A binder at this site on a DUF1934 domain-containing protein from Bacillaceae faced two chemical tasks. It had to satisfy the backbone hydrogen-bonding groups along the edge of a β-strand, and it had to cover a patch of methionine, tyrosine and isoleucine side chains bordered by polar and charged residues. All structures and effects on binding described here were computed, not measured.

The target sequence: MSHIKSVTIQLNTTISNGEAEETYELLTFGTLQNKNGTWYLRYDEVHNDMENVHTILKWAPEEVYIMRTGKMKMRQRFIKDLMTVGTYESPYGVMQMLTTTKSMDHTYNEGAKEGNMLLTYDLNMNGNDIGRYKMEIHYKEEAK

The starting minibinder, 64 residues long: MPYVRHRRLTPGEPSPRDLEIVREQFEEVKRRFPGITDEEALLILGDILGWGLVASYMEAERRR

The predicted pose of the binder on its target:
């Protein structure tokens, strides 16, 4: 009984490493689906010099999953205030990523047919605190 | 037509401490994955650490 909707997506990822801070903006298209209160957002990235990466973001009431496939495979699970083990898989092997989720917020405006998803987490790899990541996703249904 | 745009806002030059994080991870990737090239290892790091910081590291290494 779920209906798949075409959306435009703006994803801003801010990475804070020590004193450095960088923001990356992705503008793309994808689909949005709500199945019994769980939201599925699917989209592709295109790089001039790199293979496409396909992302599936599953946003459930108490947890979020992000799966990326293409030039690599990445799986991350997010539960507020908990550290979870994710993986980054490349052709050369697998690395474990330790994420500690600081915030998870999703709002949907039915009247405007748009929404905003916010994830903030800390990343640790190989015993090193790498930095803080903020993913801010704005999606809007395409006009028909 | 649909299109995808990537935009980065690169801060000022990263500190020596920030670059050491990249250096440590770069050497660890090369140790864990025999046969990987420097370029391939840096591509992996860009996916994880962000291309701005990795680019700064590569520039700093070229100056040494």
């Amino acid at each position: 009984m779920s209906h798949i909707k075409s959306v435009t997506i703006q994803l801003n990822t801010t990475i804070s490493n020590g004193e450095a801070e960088e923001t990356y903006e992705l503008l793309t298209f994808g689909t949005l689906q709500n199945k019994n209160g769980t939201w599925y957002l699917r989209y592709d990235e295109v790089h001039n010099d790199m293979e496409n990466v396909h992302t599936i973001l599953k946003w459930a009431p108490e947890e979020v999953y992000i799966m990326r496939t293409g030039k690599m495979k990445m799986r991350q699970r997010f539960i507020k205030d908990l550290m979870t083990v994710g993986t980054y898989e490349s052709p050369y092997g697998v690395m474990q990523m330790l994420t500690t989720t600081k915030s998870m917020d999703h709002t949907y405006n039915e009247g405007a047919k748009e929404g905003n998803m916010l994830l903030t987490y800390d990343l640790n790899m190989n015993g090193n605190d790498i930095g803080r990541y903020k993913m801010e996703i704005h999606y809007k249904e395409e006009a028909k | 037509m649909p299109y995808v745009r990537h935009r980065r806002l690169t801060p000022g030059e990263p500190s020596p401490r920030d670059l050491e994080i990249v250096r440590e991870q770069f050497e660890e990737v090369k140790r864990r994955f025999p046969g990987i090239t420097d370029e391939e290892a840096l591509l992996i790091l860009g996916d994880i650490l962000g291309w701005g910081l990795v680019a700064s590291y590569m520039e700093a290494e070229r100056r040494r």

In the starting model, binder residues Arg5, Arg7 and Leu9 paired with the backbone of target Leu27, Glu25 and Thr23. The binder's first helix lay against target Asn126 and Ile130, while its second helix met target Tyr88, Tyr92, Met97 and Met125. Each mutant was made from the running best and compared with it.

The replacement R32N was predicted to impair binding severely. Binder Arg32, in the first helix, had donated a hydrogen bond to target Asn126. Asparagine has less reach and no charge, but the mutant could not be placed reliably on the target, so it was unclear which difference mattered.

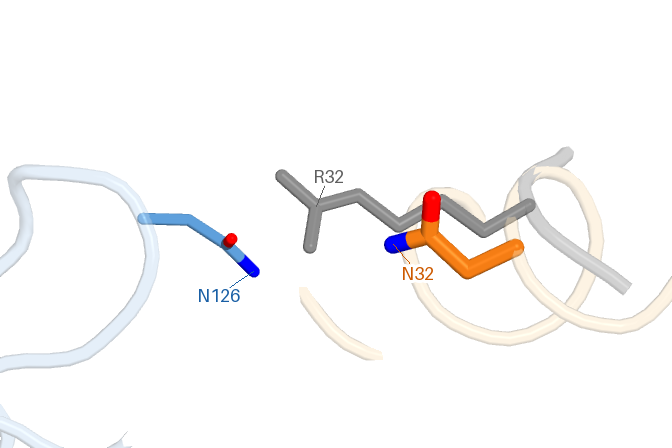
R32N laid onto the earlier design's pose, with the old side chain gray, the new one orange and target Asn126 blue. Dashes in these pictures mark polar contacts in a single prediction; some don't hold up in repeat predictions, and the text doesn't count them.

With V4S, predicted binding was improved. Binder Val4, in the loop before the strand, had rested against target Leu26, Thr28 and Val46. Serine instead made a hydrogen bond to the backbone of that valine, suggesting that a polar group suited this spot. Farther away, binder Thr10 gained contacts with target Glu22 and Thr23. This mutant became the running best.

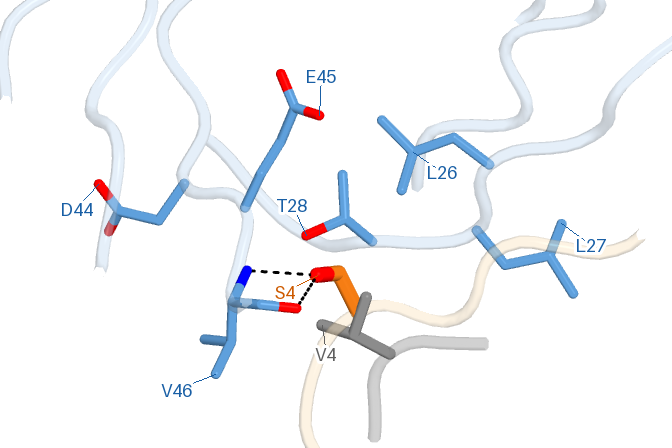
V4S among target Leu26, Thr28, Asp44 and Val46.

S56D greatly reduced predicted binding. Binder Ser56, in the third helix, had only grazed target Tyr24, and the mutant gave no dependable model of the complex. A new carboxylate may have been unwelcome near target Glu22, although the contacts did not establish this.

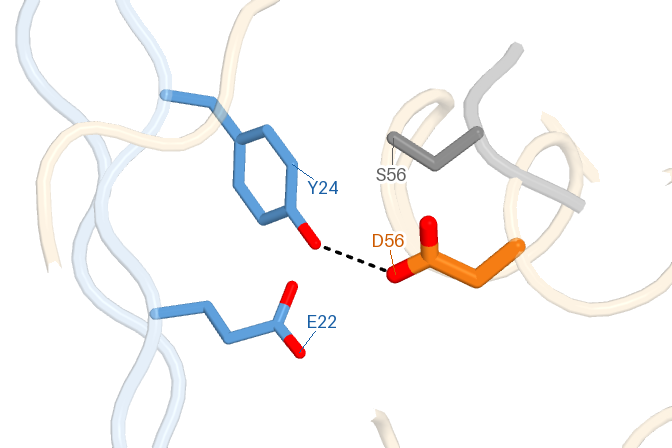
S56D with target Glu22 and Tyr24.

Together, R7N and L49M were predicted to impair binding badly. Binder Arg7 had supplemented its strand pairing with a salt bridge to target Glu25. Binder Leu49, in the second helix, had touched target Ile130 and made a backbone hydrogen bond to target Tyr133. The mutant's position on the target was uncertain, and neither replacement could be blamed alone.

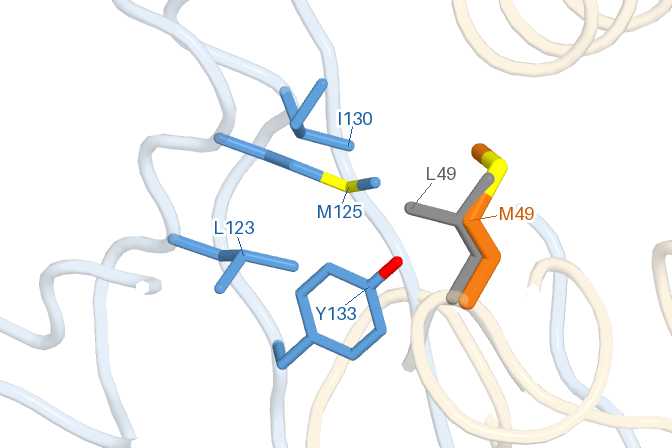
L49M overlaid on the earlier design's pose, with target Leu123, Met125, Ile130 and Tyr133.

Predicted binding also fell sharply for the pair R8A and L9F. Binder Arg8 had formed a salt bridge with target Glu22 and leaned on target Tyr24, while binder Leu9 lay over target Thr23 and Glu25. Alanine cannot form the salt bridge, and phenylalanine might have crowded the end of the strand. No trustworthy complex emerged to distinguish these possibilities.

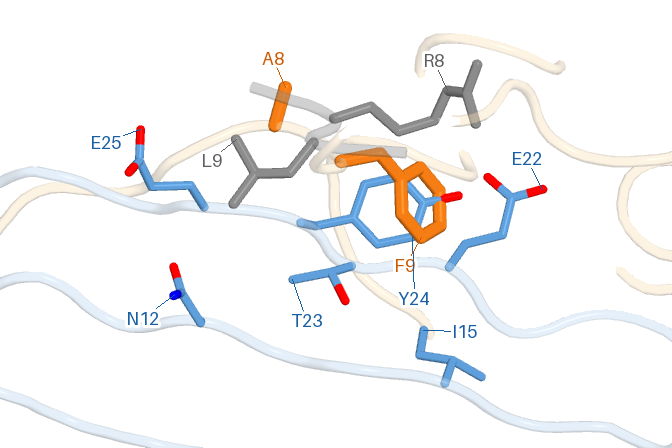
R8A and L9F laid onto the earlier design's pose, with target Glu22, Thr23, Tyr24 and Glu25.

R32M was predicted to impair binding greatly. In the running best, binder Arg32 hydrogen-bonded to both Asn126 and the Val94 backbone of the target. Methionine keeps much of arginine's length but cannot donate such bonds. Without a reliable bound arrangement, however, the loss could not be traced to them.

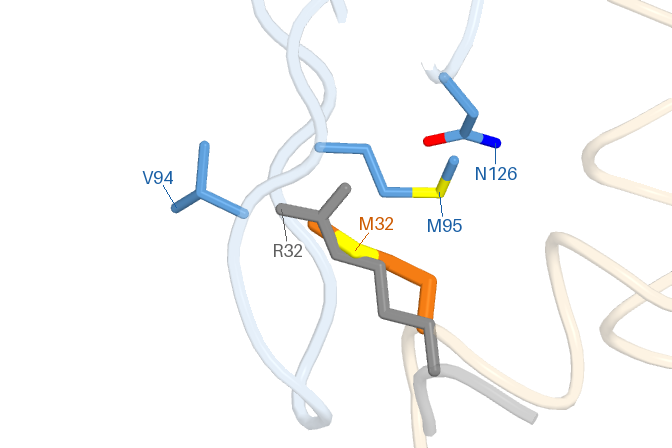
R32M superimposed on the earlier design's pose, beside target Val94, Met95 and Asn126.

For Q25H, predicted binding was much reduced. Binder Gln25, in the first helix, had combined a hydrogen bond to target Asn126 with packing against target Ile130. A rigid imidazole ring may have been unable to do both jobs, though the mutant's placement was too uncertain to show it.

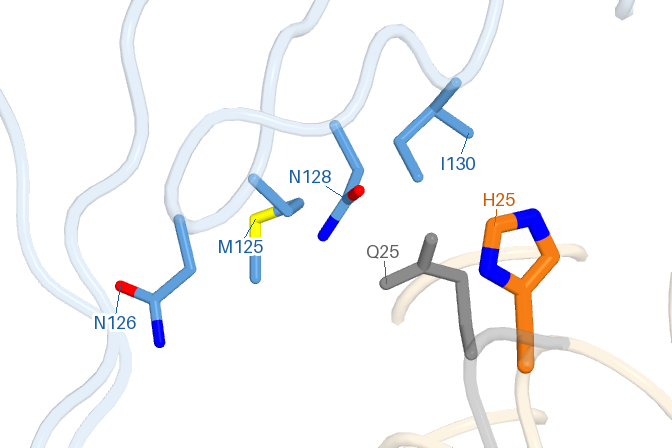
Q25H with target Met125, Asn126, Asn128 and Ile130.

I48L was predicted to impair binding. From the second helix, binder Ile48 had pressed into target Tyr88, Met97 and Met125. Leucine kept these partners and added target Met74 and Met95, but binder Leu45 lost its contact with target Met125. Moving the side chain's branch point outward may have disturbed how the helix sat, despite the wider reach.

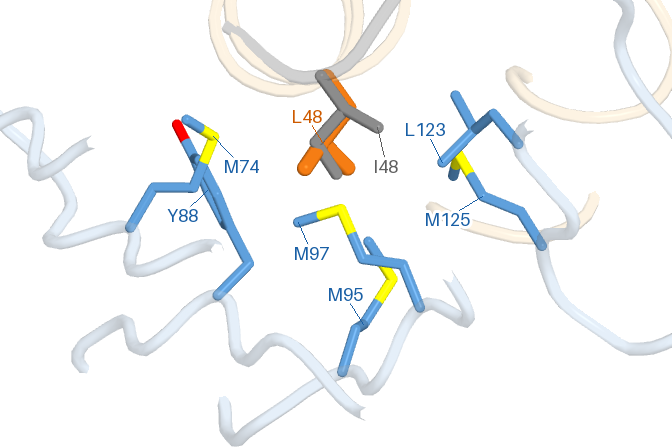
I48L among target Met74, Tyr88, Met95, Met97 and Met125.

At the same position, I48V was predicted to improve binding. Valine retained the contacts with target Tyr88, Met97 and Met125. Elsewhere, binder Arg32 settled against target Asn126, and binder Val29 left target Met95. Taken with the leucine result, this suggested that the patch preferred a compact, β-branched side chain. The replacement was carried forward with V4S.

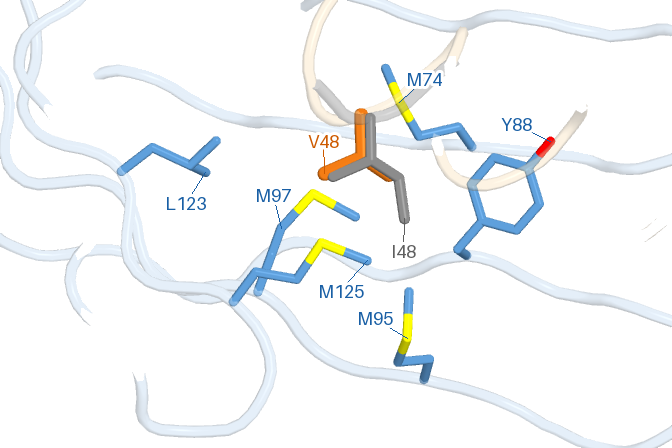
I48V among target Met74, Tyr88, Met95, Met97 and Met125.

Combining F33I with G52Y reduced predicted binding. Binder Phe33, in the loop after the first helix, had covered target Tyr92, Gly93 and Met95, while binder Gly52 had scarcely reached target Tyr24. The mutant sat differently, with its Ile33 on target Met125 and Ile130 and its Tyr52 on target Leu26 and His47. Either the lost ring or the added one could have driven the shift.

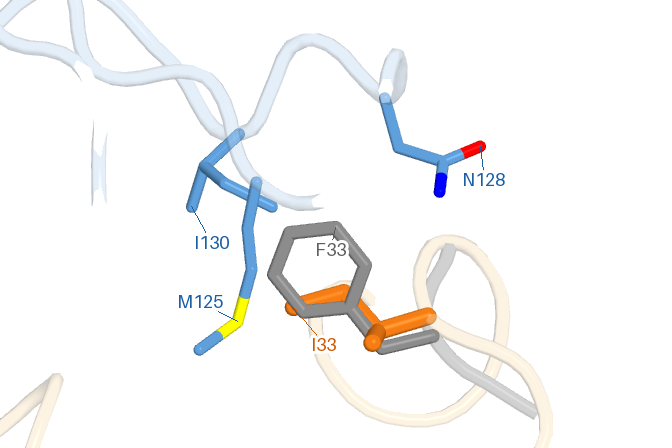
F33I with target Met125, Asn128 and Ile130, the old binder laid onto the new pose.

Predicted binding was improved by E40D. Binder Glu40, in the second helix, had touched target Met72 and hydrogen-bonded to target Tyr92. Aspartate, one methylene shorter, preserved both interactions and added a salt bridge to target Lys71. The benefit might have come from that ion pair or simply from the fit of a shorter side chain. Asp40 joined the running best.

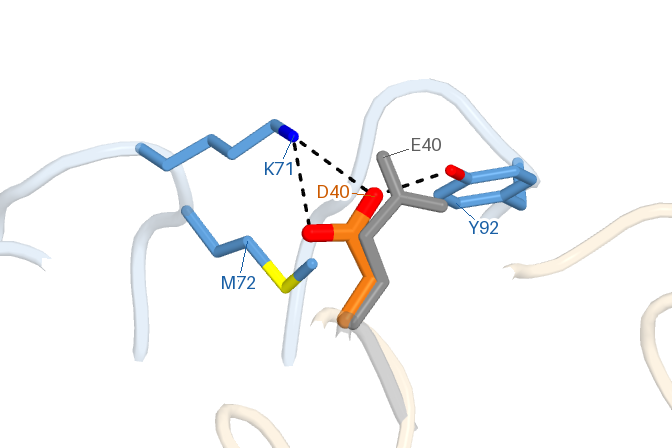
E40D beside target Lys71, Met72 and Tyr92.

L49F was predicted to impair binding severely. Binder Leu49 had nestled against target Met125 and Ile130, and phenylalanine additionally reached target Leu123. However, binder Gln25 and Leu45 both lost contact with target Met125, and binder Trp51 with target Met50. The larger ring probably wedged other parts of the interface apart.

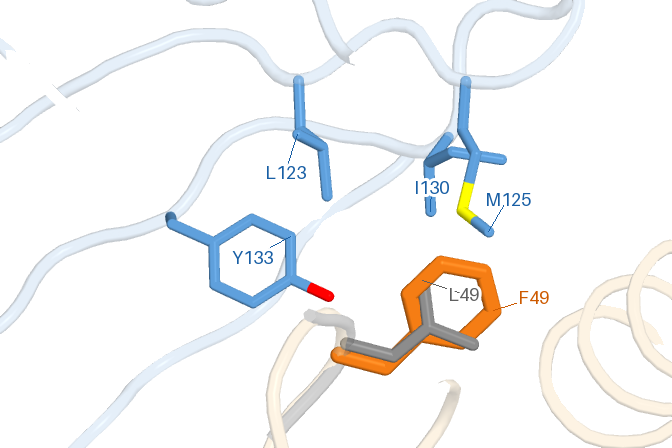
L49F with target Leu123, Met125, Ile130 and Tyr133.

With R32A and I36A together, predicted binding was greatly reduced. The truncations removed the binder side chains that had hydrogen-bonded to target Asn126 and rested on target Tyr92, respectively. The complex could not be modelled with confidence, and the cost of each replacement remained unresolved.

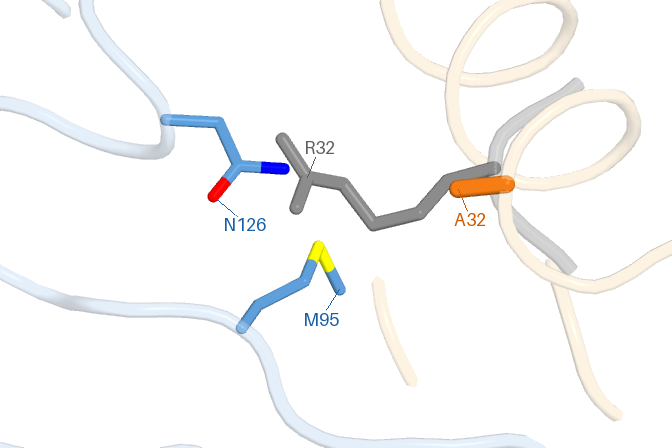
R32A with target Met95 and Asn126.

With D18L and I44M together, predicted binding was greatly improved. Binder Asp18, in the first helix, had hydrogen-bonded to target Asn17 but held its negative charge close to target Glu22. Leucine removed that charge and lay against target Ala20 and Glu22. In the second helix, binder Met44 kept isoleucine's contacts with target Tyr88 and Met95 but not Met72. Binder Ser4 also exchanged its hydrogen bond to target Val46 for one to target Thr28. Relief of charge repulsion was a plausible explanation, but neither replacement was tested alone. Both were carried forward.

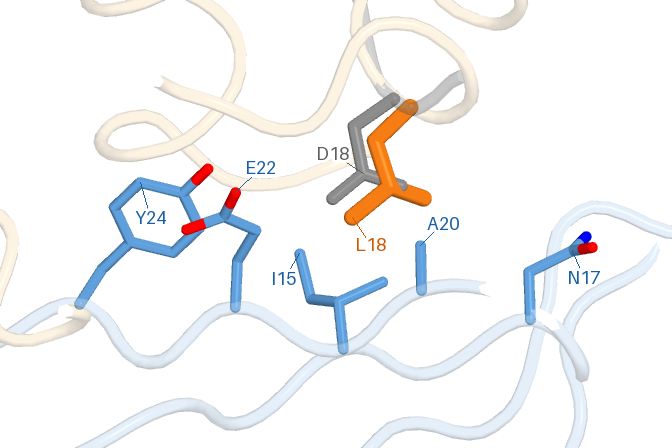
D18L with target Asn17, Ala20 and Glu22.

S4Q left predicted binding essentially unchanged. Like serine, binder Gln4 hydrogen-bonded to Thr28 and the Asp44 backbone of the target. It also reached target Leu26 and the Val46 backbone, while binder His6 lost contact with target His47. Either polar side chain appeared adequate, and serine was retained.

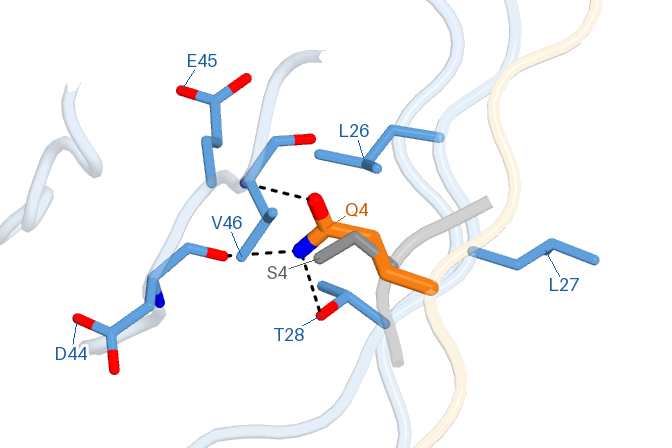
S4Q among target Leu26, Thr28, Asp44 and Val46.

D40L made little difference to predicted binding. Leucine gave up the salt bridge to target Lys71 and the hydrogen bond to target Tyr92, but stayed against that tyrosine and target Met72, which binder Met44 now also touched. Nonpolar packing may have offset the lost polar bonds, so charge did not appear essential here. The running best kept Asp40.

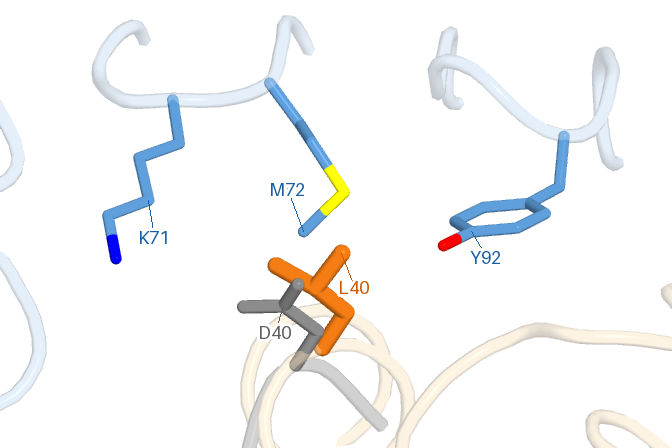
D40L beside target Lys71, Met72 and Tyr92.

After G35I, predicted binding was about the same. Binder Gly35, in the loop between the first two helices, had only brushed target Tyr92. Isoleucine made fuller contact with it, but binder Phe33 lost touch with target Val94. Packing seemed to have been redistributed without net gain, and glycine stayed.

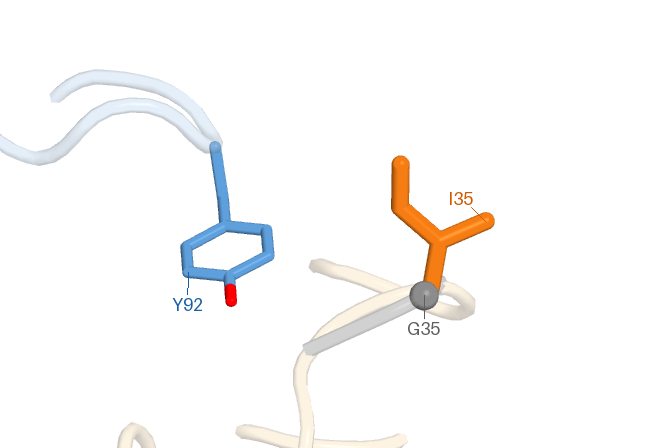
G35I next to target Tyr92.

R32L was predicted to have no appreciable effect on binding. Leucine hardly reached target Asn126, which lost its hydrogen bonds from binder Arg32 and Gln25 and its contact with binder Glu28. Those interactions were therefore dispensable in this model, although earlier mutants at position 32 had fared very poorly. Leucine may have supported the helix well, or the replacements accumulated since may have made the interface more tolerant. The contacts did not settle the matter, and arginine was kept.

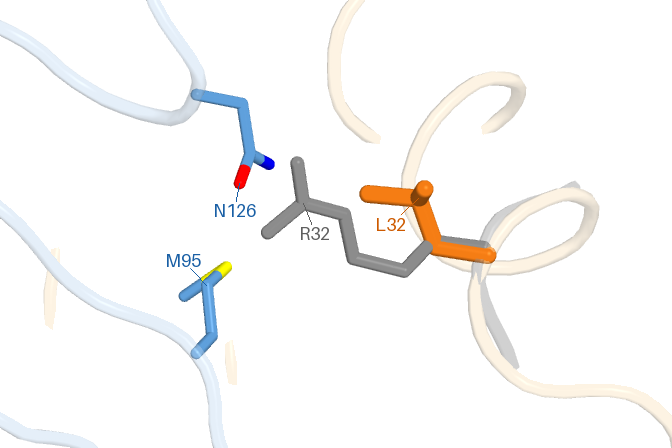
R32L with target Met95 and Asn126.

Predicted binding was likewise unchanged by R17H. Binder Arg17, in the first helix, had made only glancing contact with target Asn17 and Glu19, whereas histidine hydrogen-bonded to both. Such bonds at the rim of an interface compete with water, which may explain the lack of gain, as may the loss of the bond between binder Ser4 and target Thr28. The replacement was not adopted.

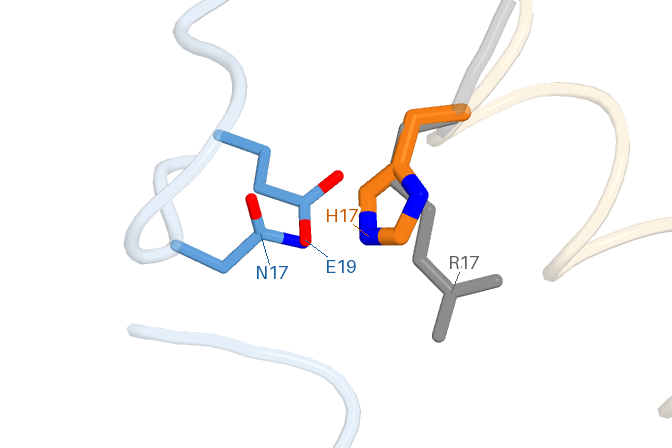
R17H with target Asn17 and Glu19.

The best design overall carried V4S, D18L, E40D, I44M and I48V. Its predicted binding was far better than that of the starting design, and its interface was modelled with confidence.

Its sequence: MPYSRHRRLTPGEPSPRLLEIVREQFEEVKRRFPGITDEDALLMLGDVLGWGLVASYMEAERRR

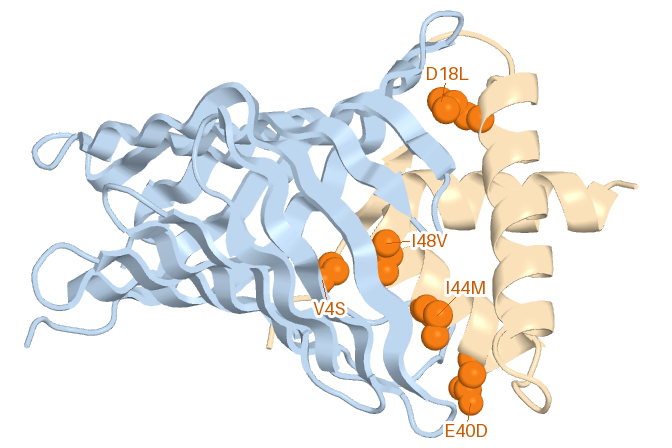
The whole final complex, with the target pale blue, the binder pale orange and the side chains that differ from the start as orange spheres.

The predictions favored a binder that paired with the target's strand edge through positions 5, 7 and 9, with binder Arg7 and Arg8 meeting target Glu25 and Glu22. Binder position 4 was best served by a hydrogen-bonding side chain, either serine or glutamine. An uncharged leucine at binder position 18, beside target Glu22, was favored in combination with methionine at 44, against target Tyr88 and Met95.

On the methionine-rich patch, the predictions favored fit over bulk: valine at binder position 48 and leucine at 49, flanked by Gln25 and Phe33. Binder position 40 accepted aspartate or the similarly shaped leucine, and position 32 accepted arginine or, in the final background, leucine. Extra contacts from binder positions 17 and 35 brought no predicted benefit. The models argued against leucine at 48, phenylalanine at 49, histidine at 25, aspartate at 56 and, in the backgrounds tested, asparagine or methionine at 32. They also disfavored the paired replacements that removed binder Arg7, Arg8, Phe33 or Ile36.